The target was the small subunit of molybdopterin converting factor from an unclassified Halobacteriales: MRWKLFATLAETAGTSKLDVAADSAEPTLREAVDALLVAEPELETQLLDSEGELRSHIHLLCDGEDPFRAADGWETDVAAVDEIALFPPVTGG

The starting binder was a nanobody (VHH): DVQLQASGGGSVQAGGSLRLSCVASQNIDRFRILGWYRQVPGSQRERVALIAGSAISYAGSVEGRFTISRDNAKNSIYLQMNNLKPEDSAVYYCRASRYEPYWGQGTQVTVSS

Modelled complex:
């Protein structure tokens, strides 16, 4: 899975682009994010809240589409997705 | 609060093996990221191995030599360390997080040449 990280997320990871190997042929979005987090564990508190959901104002786009609006959220099949982009809050809070 | 108890450290000759264990006071299914870090005095803790769901990562210096595993029934995570080198000498800490990380007290591993 190719990841594109913006702003403070890129600063935390030390790169704006990251390739993370998929563990299965049919990964869900949850599984793809888990793979990102074991590669870059410092992203956990920036991306997730204490309930394990995306934090407020974090935007996640699978090939430009929001899977929480247009697909199955965490259960979205991302096998055919080329790039997942993560955008932090623009106002800082 | 979450408590993590690490054990299994000790002294071993280079090329030897050790198995570390970490027992959690809560069900480890509650955590997103589980794993092991290590620290040499005067340095920051460094990642050794992490699990989240089915995903696993290793530090490049230990890949192929160390294996992380979990046993949810025993609330435990393990680190099998094979072909140990003097550079692996450190205090090993288990880590668990759902949001903020919790740390074990550490277990000393000493590898002599």
């Amino acid at each position: 899975m190719r990841w594109k990280l913006f702003a403070t997320l890129a600063e935390t990871a030390g790169t704006s682009k990251l390739d993370v190997a998929a563990d299965s042929a049919e990964p869900t979005l949850r599984e793809a994010v888990d793979a990102l987090l074991v590669a870059e564990p410092e992203l956990e508190t920036q991306l997730l809240d204490s309930e394990g959901e995306l934090r407020s104002h974090i935007h996640l786009l699978c090939d430009g589409e929001d899977p929480f609006r247009a697909a199955d959220g965490w259960e979205t099949d991302v096998a055919a997705v080329d790039e997942i982009a993560l955008f932090p809050p623009v106002t800082g809070g | 609060d979450v408590q993590l108890q690490a054990s299994g450290g000790g002294s071993v000759q280079a090329g030897g093996s050790l198995r570390l264990s970490c027992v959690a006071s809560q069900n480890i299914d509650r955590f997103r990221i589980l794993g092991w870090y290590r620290q040499v005095p005067g340095s920051q803790r460094e990642r050794v191995a992490l699990i989240a769901g089915s995903a696993i990562s290793y530090a490049g210096s230990v890949e192929g030599r160390f294996t992380i595993s979990r046993d949810n029934a025993k609330n435990s995570i393990y680190l099998q360390m094979n072909n140990l080198k003097p550079e692996d000498s450190a205090v090993y800490y288990c880590r668990a997080s759902r949001y903020e990380p919790y740390w074990g007290q550490g277990t000393q591993v000493t590898v002599s040449s």

The site was an acidic, largely helical stretch of the target from R30 to T45, with a hydrophobic patch at L37, V38 and P41, plus the following loop as far as R55. The nanobody's CDR1 and CDR2 lay along the helical part, and CDR3 reached E44, T45 and the loop. Numbering is sequential along each chain, without antibody conventions.

Every structure and outcome here was computed, and no binding was measured. Each variant carried one edit to the binder and was compared with the template, the best design up to that point.

## Variant 1: A52N

A52N put an amide side chain in CDR2, where alanine had packed against the target's D34. Predicted affinity decreased sharply. The variant could not be placed on the target with any confidence, which suggested that there was little room beside the helix.

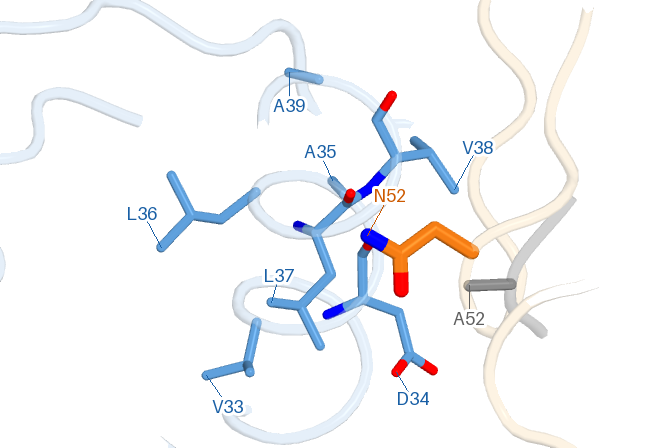
A52N laid onto the template's pose near the target's D34 and V38, with the old side chain gray, the new one orange and target residues blue. Each close-up shows one of several predicted models, with close polar atoms joined by dashes; only those that persist from model to model count as bonds in the text.

## Variant 2: S97H

In CDR3, S97 hydrogen-bonded to the target's E44, and S97H replaced its hydroxyl with a ring. The edit was expected to hurt. Histidine kept a hydrogen bond to E44 and packed against it, but the binder's Y99 lost contact with the target's T45. The extra bulk probably nudged the loop out of place.

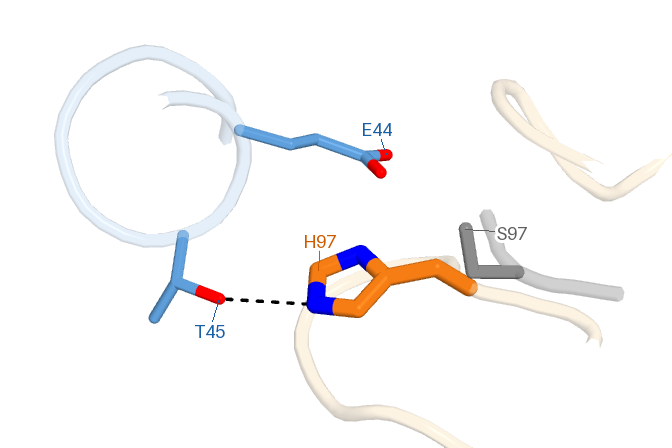
S97H with the target's E44 and T45.

## Variant 3: A55M

A55M lengthened a CDR2 side chain that had nestled among the target's D34, A35 and V38. Predicted affinity decreased. Methionine kept D34 and A35 but traded V38 for E31, and the binder's S57 lost its hydrogen bond to the target's V38 backbone. The longer chain seemed to fit the recess less well than a methyl.

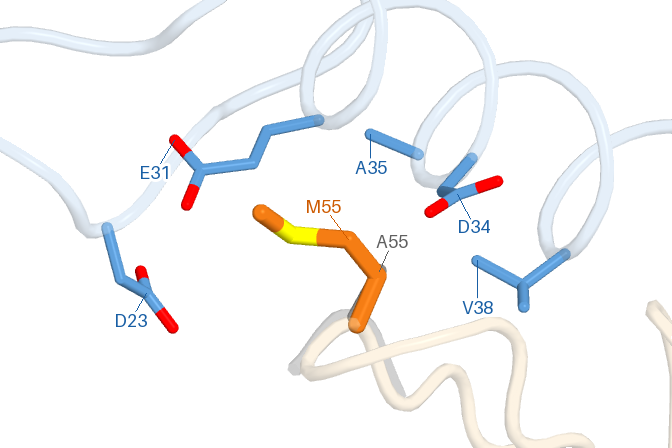
A55M with the target's E31, D34, A35 and V38.

## Variant 4: A55G

A55G removed the same methyl from its place against the target's D34, A35 and V38. This was expected to hurt badly, and no reliable pose emerged. Glycine offers no side chain for packing and loosens the backbone, and either could have mattered.

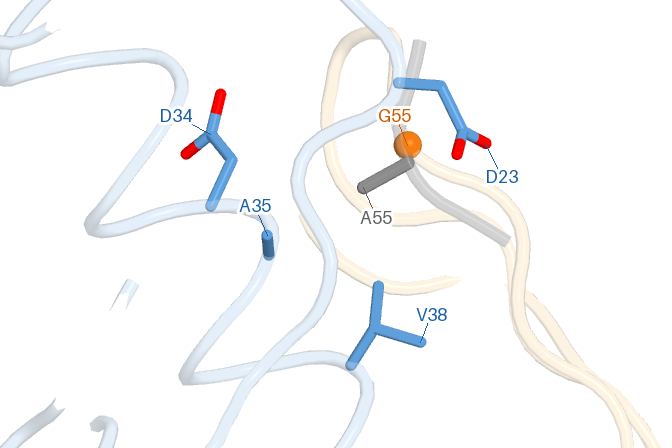
A55G with the target's D34, A35 and V38.

## Variant 5: S97R

S97R offered a positive charge to the target's E44, the serine's hydrogen-bond partner. The result was a large decrease in predicted affinity, with no dependable model of the complex. Taken with histidine, this suggested that size mattered more here than complementary charge.

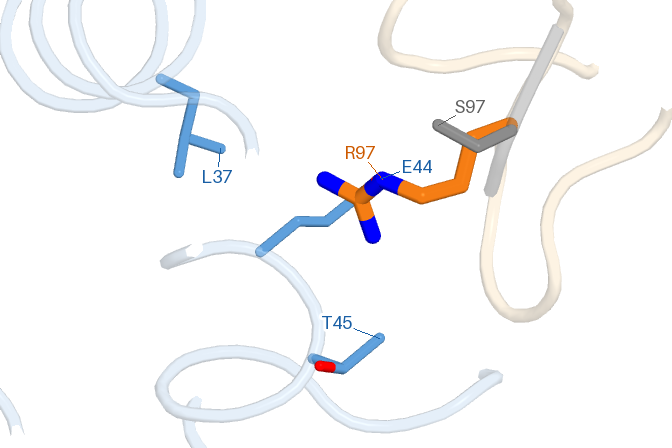
S97R laid onto the template's pose, with the target's L37, E44 and T45.

## Variant 6: A55K

With A55K, a long, charged side chain replaced the alanine that touched the target's D34, A35 and V38. Predicted affinity decreased steeply. Lysine formed a salt bridge with the target's D23, and the binder's R95 gained one with the target's E44. Like methionine, though, lysine reached E31 and left V38. Salt bridges apparently could not replace the close fit of alanine.

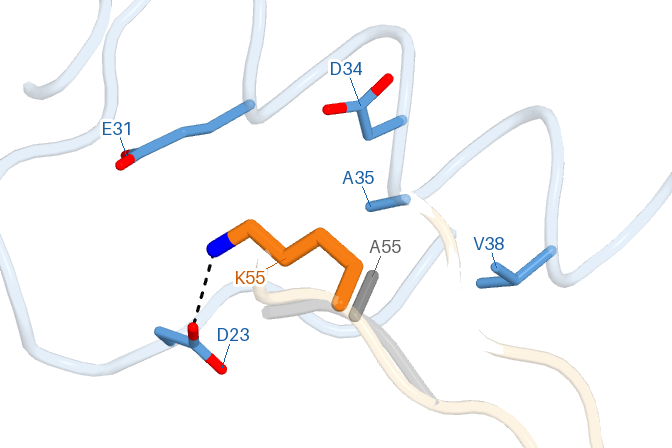
A55K with the target's D23, E31, D34, A35 and V38.

## Variant 7: Y99S

Y99S shrank a CDR3 residue that had packed on the target's T45, D49 and S50 and hydrogen-bonded to its R55. Predicted affinity increased, and this variant became the template. Serine kept the D49 contact and a hydrogen bond to R55. It also bonded to the target's L48 backbone and, through its own backbone, to E44. Removing the ring probably let the loop settle close enough for these bonds.

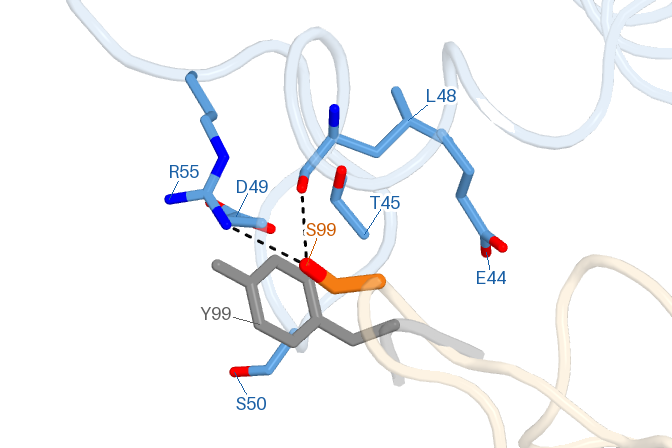
Y99S with the target's E44, T45, L48, D49, S50 and R55.

## Variant 8: L50E

The binder's L50, in CDR2, rested on the target's V38 and P41, and L50E made it acidic. The edit was expected to hurt a great deal. Glutamate touched the same residues, but the binder's S57 lost its bond to the V38 backbone. Burying a carboxylate against nonpolar groups on an already acidic target was the likely cost.

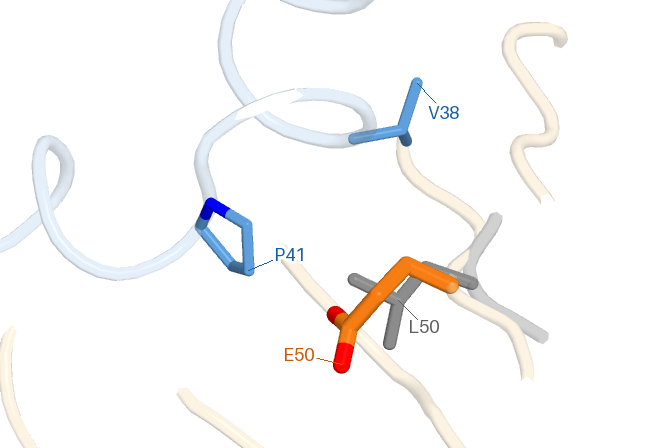
L50E with the target's V38 and P41.

## Variant 9: E100S

E100S took a negative charge out of CDR3, at a residue that only grazed the target's T45. Predicted affinity was essentially unchanged, so the template kept its glutamate. Serine made similarly faint contact, consistent with a position at the rim of the interface.

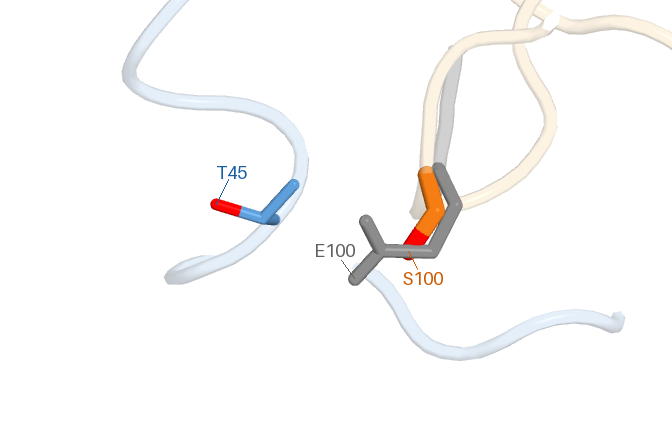
E100S with the target's T45.

## Variant 10: I33Y

I33Y introduced an aromatic ring in CDR1, where isoleucine had packed among the target's L37, P41 and E44. A large decrease in predicted affinity followed, and the binder's placement became uncertain. Tyrosine was probably too long and rigid for the space.

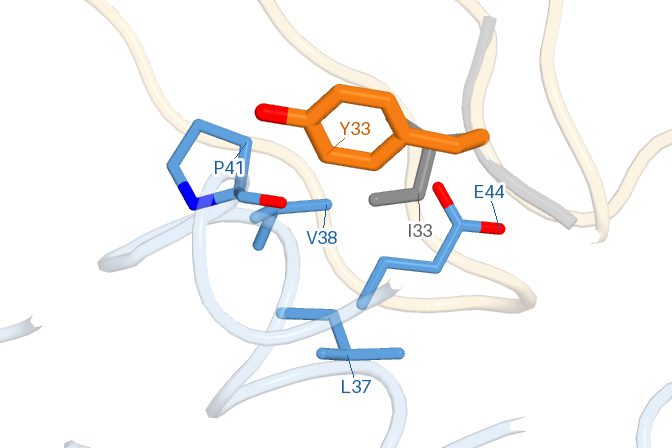
I33Y laid onto the template's pose, with the target's L37, V38, P41 and E44.

## Variant 11: S57L

S57 in CDR2 touched the target's V38 and hydrogen-bonded to its backbone, and S57L exchanged it for a hydrophobic residue. This was expected to help, and it joined Y99S in the template. Leucine packed on both V38 and A39, while the binder's framework R47 took over bonding to the V38 backbone. The binder's R32 also gained packing on the target's L37 and E44. It seemed that more nonpolar surface was covered without leaving that backbone unpaired.

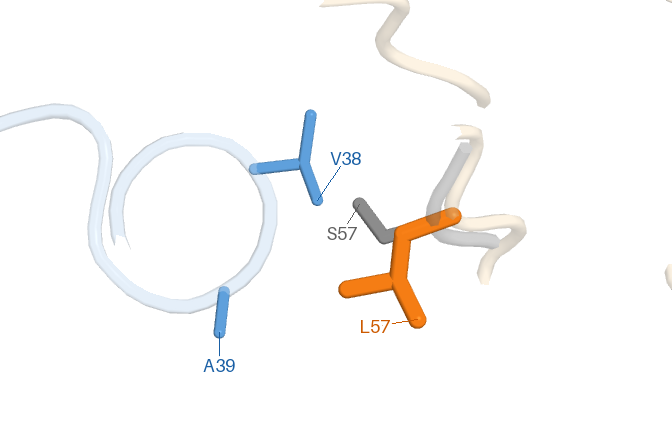
S57L with the target's V38 and A39.

## Variant 12: S99Y

S99Y restored tyrosine in the new template, where serine touched the target's D49 and bonded to E44, L48 and R55. Predicted affinity decreased greatly. The ring again packed on the target's T45, D49 and S50 but made none of those hydrogen bonds. A bond that the binder's E100 had by then formed with T45 also disappeared. This supported the idea that close polar contact suited this spot better than bulk.

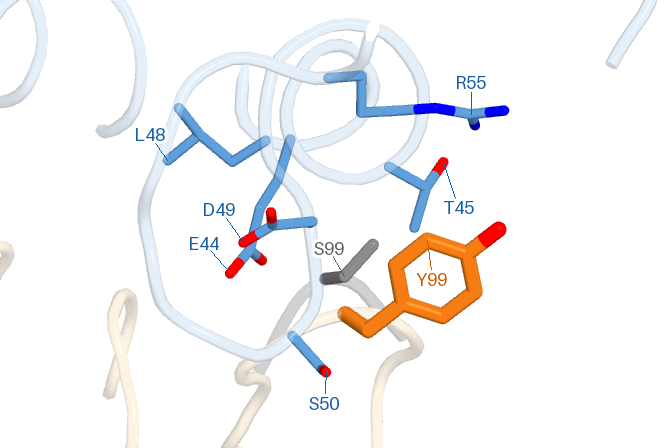
S99Y with the target's E44, T45, L48, D49, S50 and R55.

## Variant 13: L57Y

L57Y put a ring in place of the leucine covering the target's V38 and A39. The change was expected to hurt. Tyrosine held only V38, and the binder's R32 lost its packing on the target's E44 and L48, so the ring may have shifted how the binder sat.

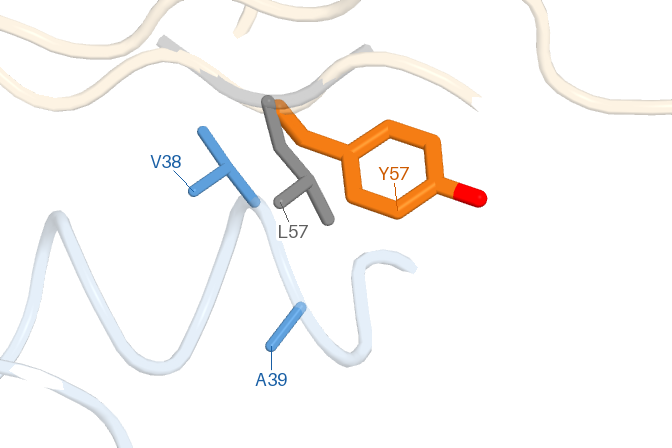
L57Y with the target's V38 and A39.

## Variant 14: R32Y

R32Y replaced a CDR1 arginine that formed a salt bridge with the target's D34 and packed on its R30, L37, E44 and L48, despite the like charge of R30. Predicted affinity decreased. Tyrosine kept much of the packing and hydrogen-bonded to D34, as did the backbone of the binder's S54. However, the binder's A52 lost the target's D34 and its A55 lost A35. The missing salt bridge and looser CDR2 fit probably outweighed any relief from repulsion.

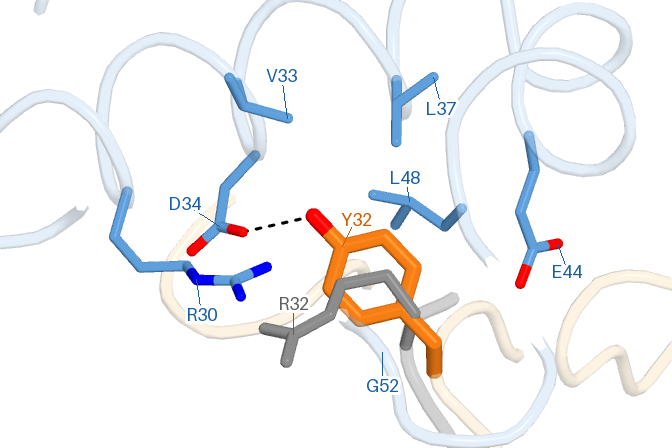
R32Y with the target's R30, D34, L37, E44 and L48.

## Variant 15: R30S

R30S changed the binder's own R30, a CDR1 residue with no consistent target contact. It was expected neither to help nor to hurt, and was not carried forward. Serine made no lasting contact either, which likely explained the indifference.

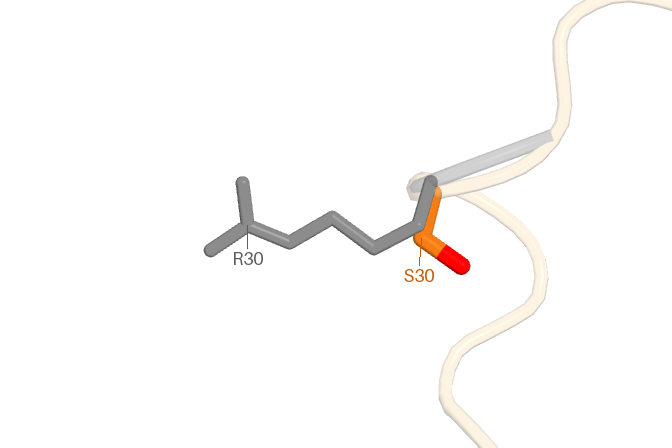
R30S, with no target residue near enough to be drawn.

## Variant 16: A52Q

A52Q tried a longer amide at the alanine facing the target's D34. Predicted affinity decreased drastically. As with asparagine, no trustworthy pose was found, again pointing to a gap too tight for an amide side chain.

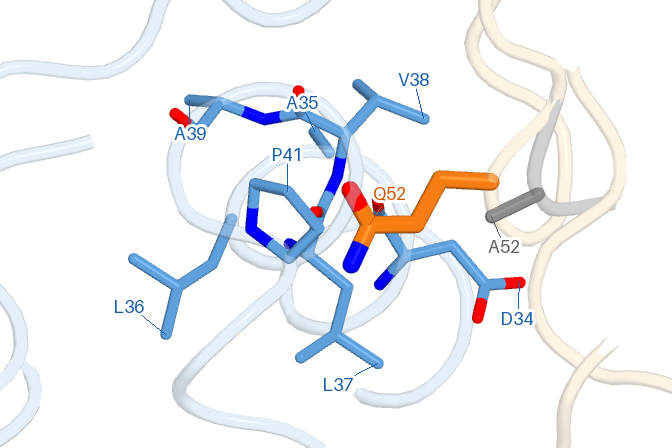
A52Q laid onto the template's pose, with the target's D34 to A39 and P41.

## Variant 17: G53K

G53K added a positive side chain in CDR2, where glycine just brushed the target's D34. This was expected to hurt severely. Lysine itself scarcely reached D34. The binder's S54 gained contacts with the target's E31 and D34, while its R32 came away from L37 and E44. Those shifts did not clearly explain so large a loss, though the turn may have depended on glycine's backbone freedom.

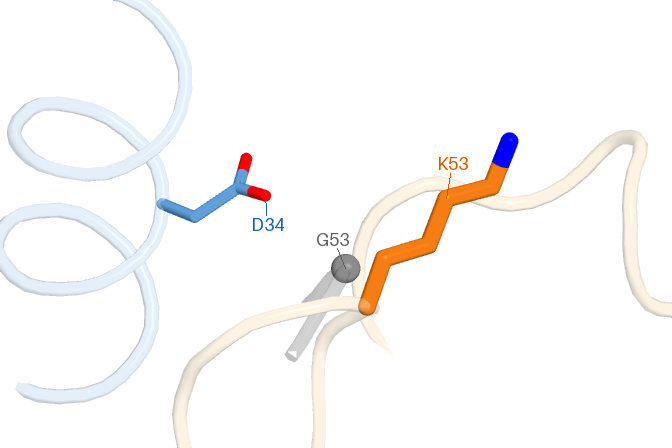
G53K with the target's D34.

## Variant 18: L57I

L57I moved the branch point of the side chain lying on the target's V38 and A39. Predicted affinity decreased. Isoleucine touched only V38, and the binder's R32 lost the target's E44. Of the residues tried here, only leucine reached A39, suggesting that shape counted as well as hydrophobicity.

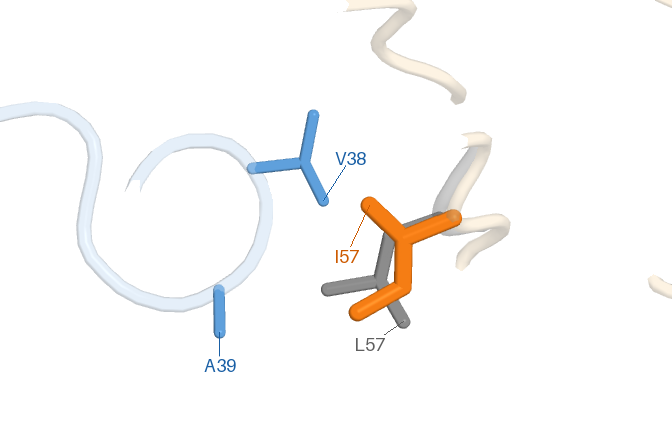
L57I with the target's V38 and A39.

## Variant 19: S54N

S54N enlarged a CDR2 residue that lightly touched the target's E31. Predicted affinity held about level, and the template stayed as it was. Asparagine only skimmed the target's D23 and E31, probably remaining mostly in solvent.

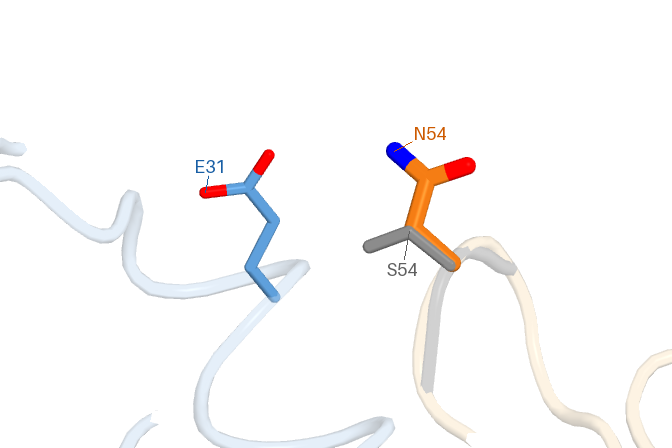
S54N with the target's E31.

## What the target wants

The best design overall carried S57L+Y99S, with a confidently modelled interface and a large increase in predicted affinity over the start: DVQLQASGGGSVQAGGSLRLSCVASQNIDRFRILGWYRQVPGSQRERVALIAGSAILYAGSVEGRFTISRDNAKNSIYLQMNNLKPEDSAVYYCRASRSEPYWGQGTQVTVSS

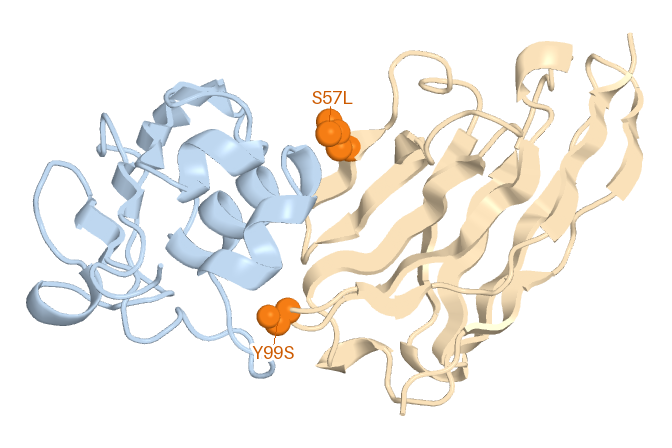
The final complex, with the target pale blue, the binder pale orange and the side chains that differ from the start as orange spheres.

The predictions favored aliphatic side chains over the target's L37, V38, A39 and P41, supplied by the binder's I33, L50 and L57, with its R47 bonding to the backbone alongside. Against the helix around the target's D34, they favored alanine at binder positions 52 and 55, glycine at 53, and arginine at 32 for the salt bridge. In CDR3 they favored small hydrogen-bonding residues, with S97 meeting the target's E44 and S99 linking its E44, L48 and R55. Binder positions 30, 54 and 100 tolerated the one substitution tried at each.

The predictions argued against larger side chains at binder positions 33, 52, 55, 97 and 99, against glycine at 55, and against an acid at 50. Although the site was acidic, added lysine or arginine was expected to hurt wherever it was tried, so close fit appeared to matter more than extra positive charge.